The chemical problem here is a mixed surface: exposed aromatic rings lie among charged side chains on a set of strands, next to an acidic loop with accessible backbone. A binder must cover the greasy parts while accommodating the polar groups it hides from water. The target is a thioesterase domain-containing protein from Acidaminococcaceae, and the binder is a nanobody, numbered sequentially rather than by an antibody scheme. All complexes are modeled, and all binding outcomes are predicted rather than measured.

Target: MNKTECLQLLKKFEGSTFIEYCGLKLEDADCGWVRASMPVKEEITNPFGFIHGGAIATLIDTTGGIVCWTVGCKVCTLNLSTSFMDNVKVGHTVFAEANVTCKTNHVIFTEVKVFSDTGDILARGNATMYIVGAYDKIPPRW

Starting nanobody: QVQLQESGGGLVQPGGSLRLSCAASGTNFKDNNMGWYRQAPGKERELVASITSSGLAMYAESVEGRFTISRDNVKNTLYLQMNSLKPEDTAMYYCRDHDTRSWGQGTQVTVSS

The first variant is L56F, at a CDR2 leucine lying against target R35 and F95. The mutant should bind more avidly than the starting design. Phenylalanine keeps both contacts and reaches target F115, probably because its broad ring covers the aromatic patch better. F56 is carried forward.

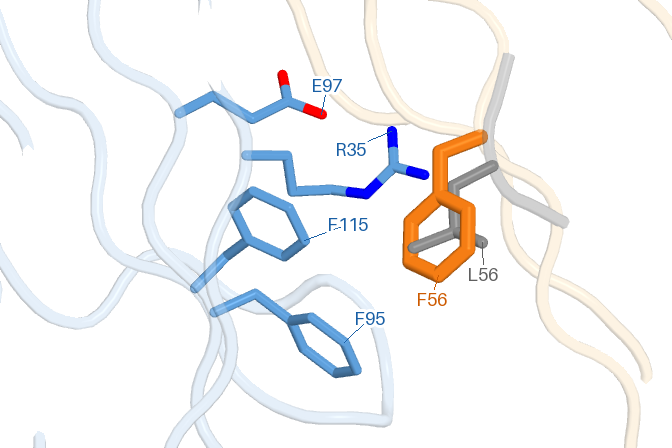
L56F beside target R35, F95, E97 and F115, with the old side chain gray, the new one orange and target residues blue. Throughout, dashed lines are the polar contacts of just the one model drawn; the description keeps to bonds found in a majority of the models.

S54P+F56N replaces that ring and a CDR2 serine that touches target W33 and hydrogen-bonds to E97. The modeled complex weakens greatly. No reliable pose emerges, though proline plausibly distorts the loop while asparagine sacrifices nonpolar surface.

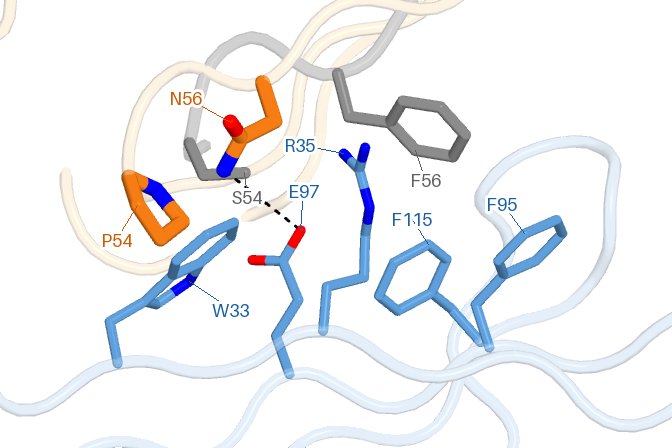
S54P+F56N beside target W33, R35, F95, E97 and F115.

M58I+H98A changes a CDR2 methionine touching target F95, F115 and D117, and a CDR3 histidine that meets G119 and hydrogen-bonds to D120. The computed result is tighter binding. I58 retains only D117, and A98 merely grazes the target loop. These sparser contacts do not explain the gain, and neither replacement can be credited alone. Both are kept.

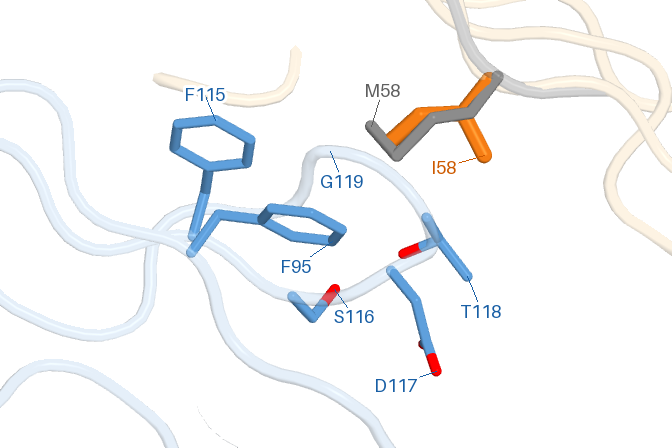
M58I beside target F95, F115 and D117.

D99I removes a CDR3 aspartate that forms salt bridges with target K113 and R124 and touches I121. Our model estimates that this diminishes binding. Isoleucine still meets I121 but cannot pair with the basic residues, the likely cost. Binder D31 also loses its backbone hydrogen bond to K113.

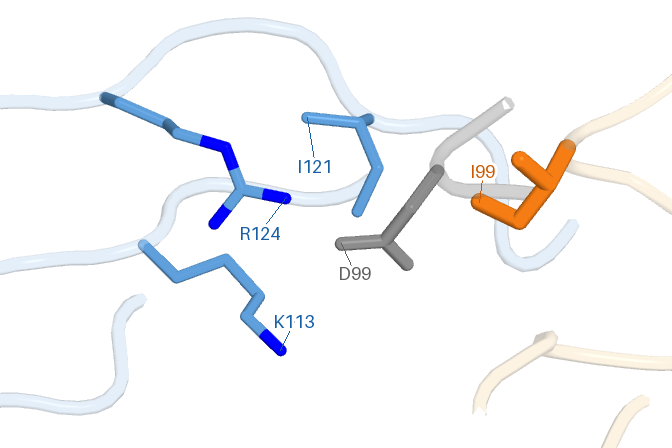
D99I beside target K113, I121 and R124.

S54D+D99N alters the same aspartate and the serine beside target W33 and E97. What follows for predicted binding is impairment. Binder N99 finds no lasting partner, and D54 sits near the like-charged E97, so lost attraction and added repulsion may both contribute.

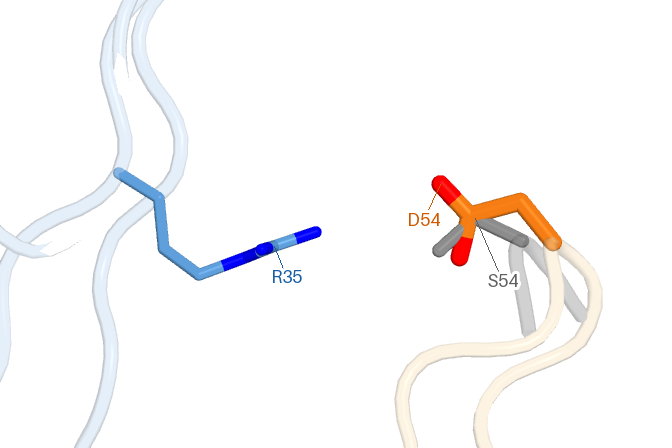
S54D beside target R35, with the old binder laid onto the new pose.

I58K+A98H replaces the isoleucine against target D117 and the alanine skimming G119, D120 and I121. This variant is expected to bind far less well than the best design so far. K58 hydrogen-bonds to the D117 backbone and H98 to D120, but binder F56 loses target F115 and binder S50 loses its bond to T118. The new polar contacts may not repay those losses and the cost of shedding water.

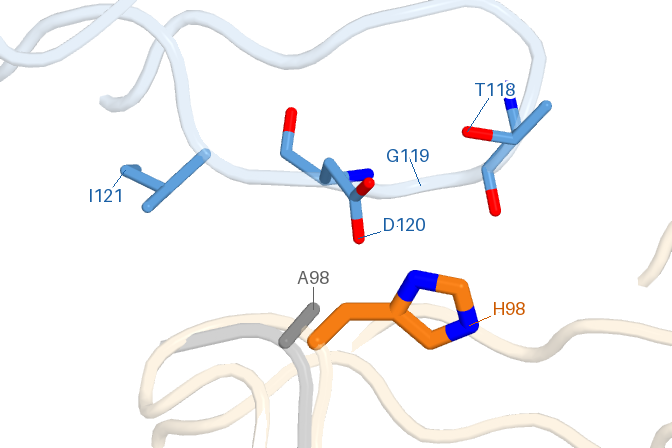
A98H beside target T118, G119, D120 and I121.

S54D now comes alone, at the serine that touches target W33 and bonds to E97. The mutant should bind much less avidly. The new carboxylate again lies close to E97, suggesting repulsion. The contacts do not explain why the penalty is milder when D99N accompanies it.

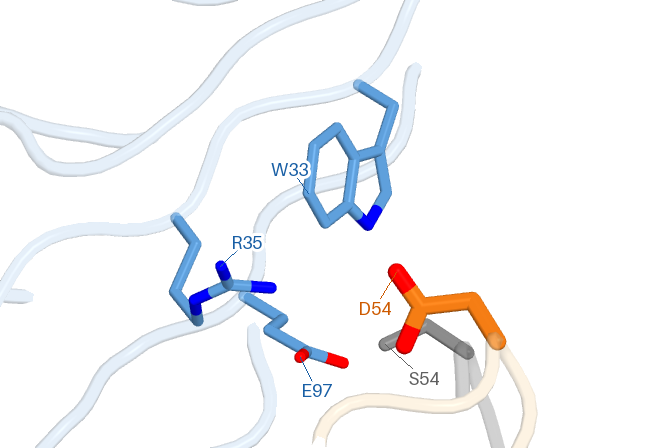
S54D beside target W33, R35 and E97.

T52Y+I58V changes a CDR2 threonine resting on target F115 and the isoleucine against D117. With these replacements, the complex is predicted to weaken sharply. The binder cannot be placed with confidence. Tyrosine may be too large here, but its effect is not separated from valine's.

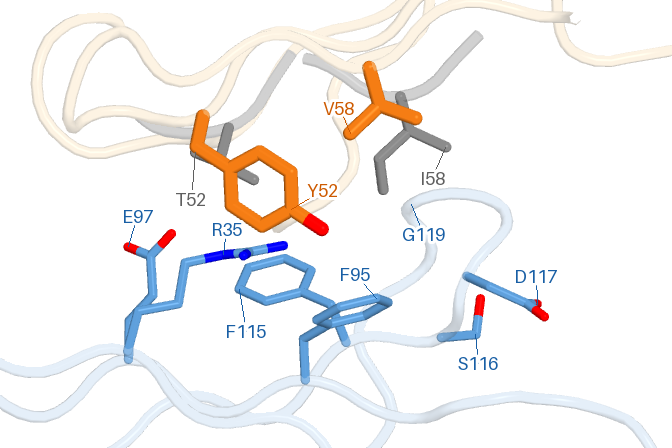
T52Y+I58V beside target F95, E97, F115 and D117.

S54I+D99W replaces the serine bonded to target E97 and the aspartate bridging K113 and R124. Computed binding is much weaker. There is no dependable pose to inspect, though neither new side chain can reproduce the old polar pairing.

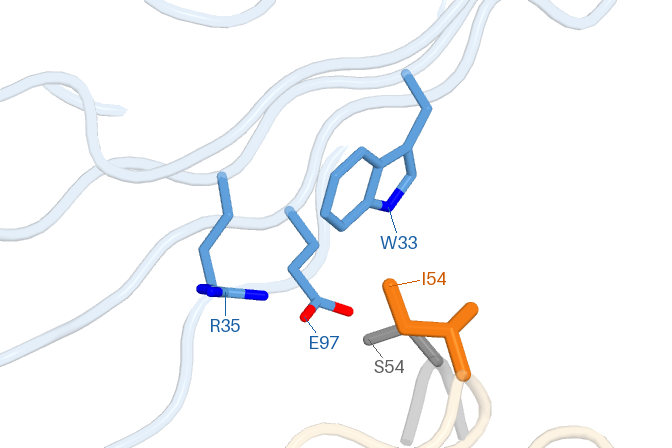
S54I beside target W33, R35 and E97, with the variant laid onto the earlier design's pose.

F56Q exchanges the ring spanning target R35, F95 and F115 for an amide. The model estimates diminished binding. Glutamine keeps only R35, which supports the idea that this position contributes by covering the two target phenylalanines.

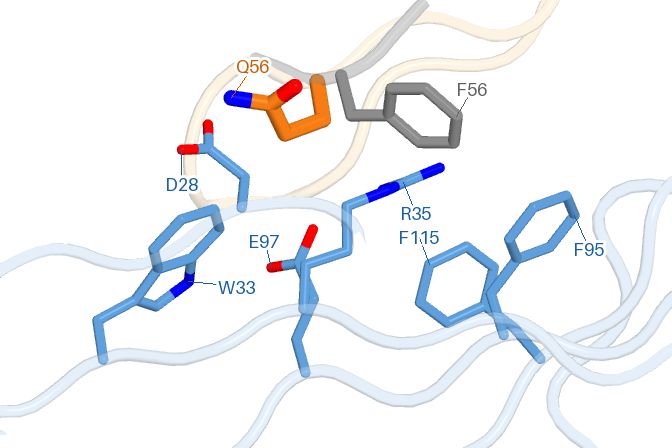
F56Q beside target R35, F95 and F115.

S54W+R96H alters the serine next to target W33 and E97, and a CDR3 arginine salt-bridged to D120. The predicted consequence is severely impaired binding. The pose is uncertain; tryptophan may crowd the site, and a shorter, mostly neutral histidine would be a poor partner for D120.

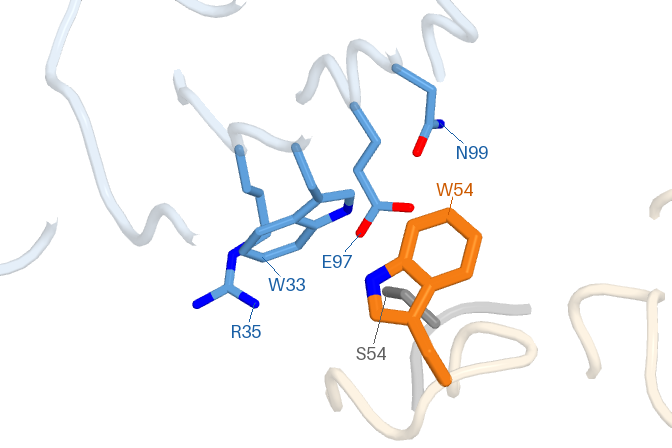
S54W beside target W33, R35 and E97.

N33D replaces a CDR1 asparagine that hydrogen-bonds to the backbone of target G119. The variant is expected to roughly equal the best design so far in binding. D33 gains a salt bridge with target K113, while binder D31 loses its bond to that lysine and other contacts shift. Gains and losses seem to cancel, and N33 stays.

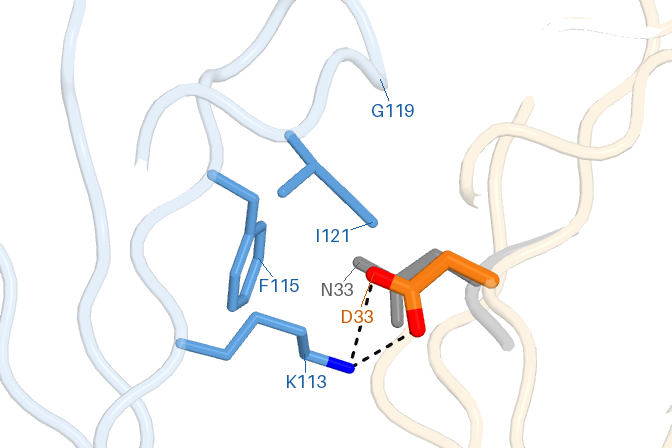
N33D beside target K113, F115, G119 and I121.

S50L+A57T changes two CDR2 residues: a serine bonded to the backbone of target T118, and an alanine with no regular partner. This mutant should bind far more avidly. L50 settles against target F115 and G119, the binder's framework Y37 now bonds to the T118 backbone, and binder I58 shifts from D117 to F95. T57 makes no persistent contact, so nonpolar burial by leucine is the likelier cause, although no variant isolates it. Both replacements are carried forward.

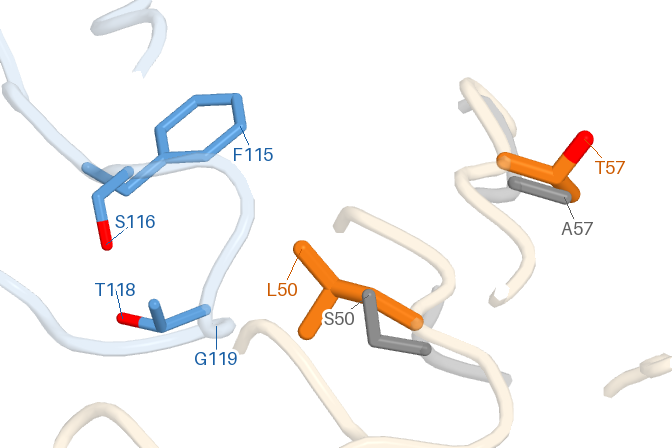
S50L+A57T beside target F115, S116, T118 and G119.

R101S removes a CDR3 arginine that pairs with target D86 and bonds to the I121 backbone. The modeled complex holds about as well as before. Serine has no stable contact, so the arginine's interactions may be worth little more than the hydration and freedom they cost. R101 remains.

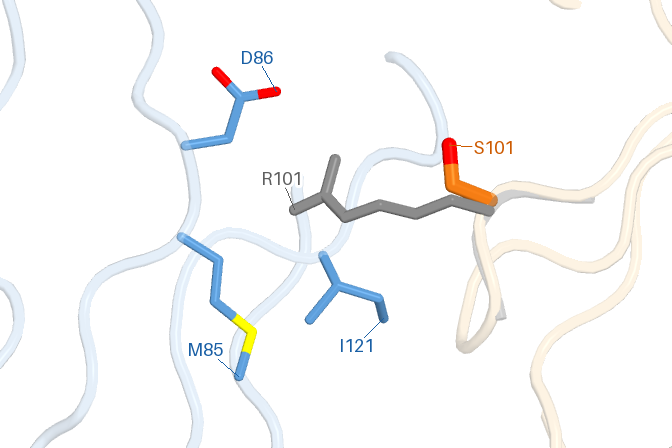
R101S beside target M85, D86 and I121.

S54K+D99Y replaces the serine at target W33 and E97 and the aspartate paired with K113 and R124. The calculation gives far weaker binding. K54 touches W33 without forming a salt bridge to E97, and Y99 simply leans on R124. Nonpolar contact apparently cannot stand in for the lost polar pairings.

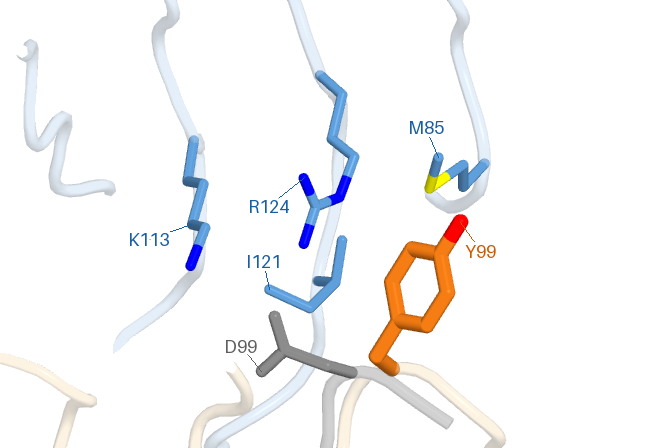
D99Y beside target M85, K113, I121 and R124.

D99M changes only the aspartate bridging target K113 and R124. Our model estimates a large drop in binding. Methionine lies against K113 and I121, but the bridges are gone, as is that between binder R101 and target D86. As with isoleucine, the missing negative charge is the probable cause.

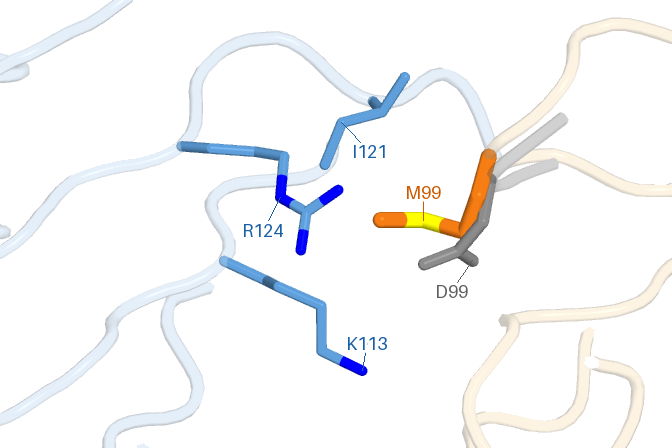
D99M beside target K113, I121 and R124.

I58H+A98F replaces the isoleucine now touching target F95 and the alanine against I121. A major impairment of binding is predicted to follow. H58 meets D117 instead, F98 contacts G119 and I121, and binder L50 loses both F115 and G119. The bulkier ring may displace the leucine from its site, though histidine could share the blame.

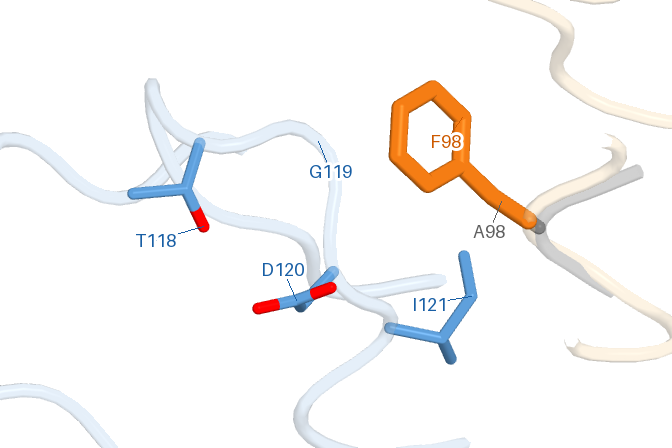
A98F beside target T118, G119, D120 and I121.

T52I+F56L changes the threonine that touches target F115 and now hydrogen-bonds to E97, plus the ring over R35, F95 and F115. The variant is expected to fall far short of the best design so far in binding. I52 keeps F115 but loses E97, and L56 reaches only R35. Both the missing hydroxyl and the reduced aromatic coverage plausibly matter.

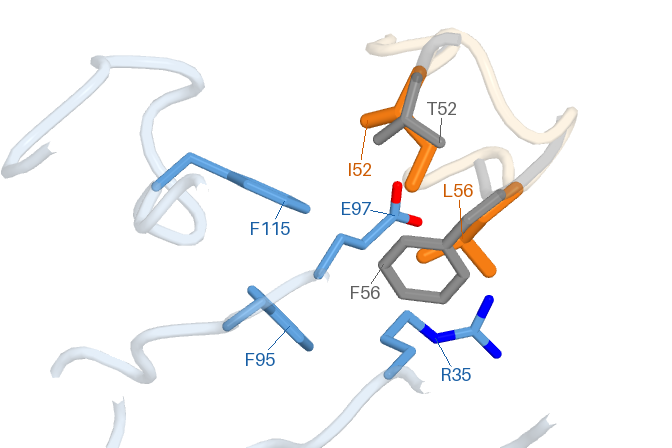
T52I+F56L beside target R35, F95, E97 and F115.

The best design overall carries S50L+L56F+A57T+M58I+H98A. It has a confidently modeled interface and is predicted to bind far better than the starting nanobody.

Final nanobody: QVQLQESGGGLVQPGGSLRLSCAASGTNFKDNNMGWYRQAPGKERELVALITSSGFTIYAESVEGRFTISRDNVKNTLYLQMNSLKPEDTAMYYCRDADTRSWGQGTQVTVSS

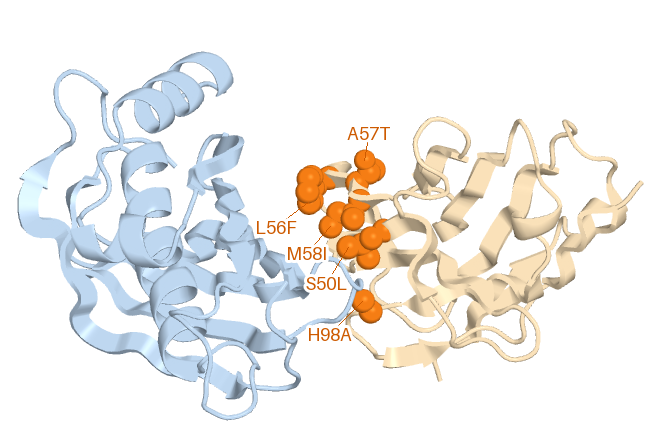
The final complex, with the target pale blue, the binder pale orange and side chains that differ from the start as orange spheres.

The predictions favor a binder that covers target F95 and F115 with nonpolar CDR2 side chains: an aromatic ring at 56, with leucine at 50 and isoleucine at 58. A small residue at binder 98 suits this arrangement, although the evidence for 50, 58 and 98 comes only from paired replacements.

Around that patch, they favor aspartate at binder 99 for target K113 and R124, and a small hydroxyl side chain at 54 for E97. Binder T52 and R96, facing E97 and D120, look worth keeping on less direct evidence, whereas 33 and 101 each tolerate the replacement tried. The things to avoid are a negative charge beside target E97, a neutral residue at binder 99, an amide at 56, and probably extra bulk at 52, 54 or 98.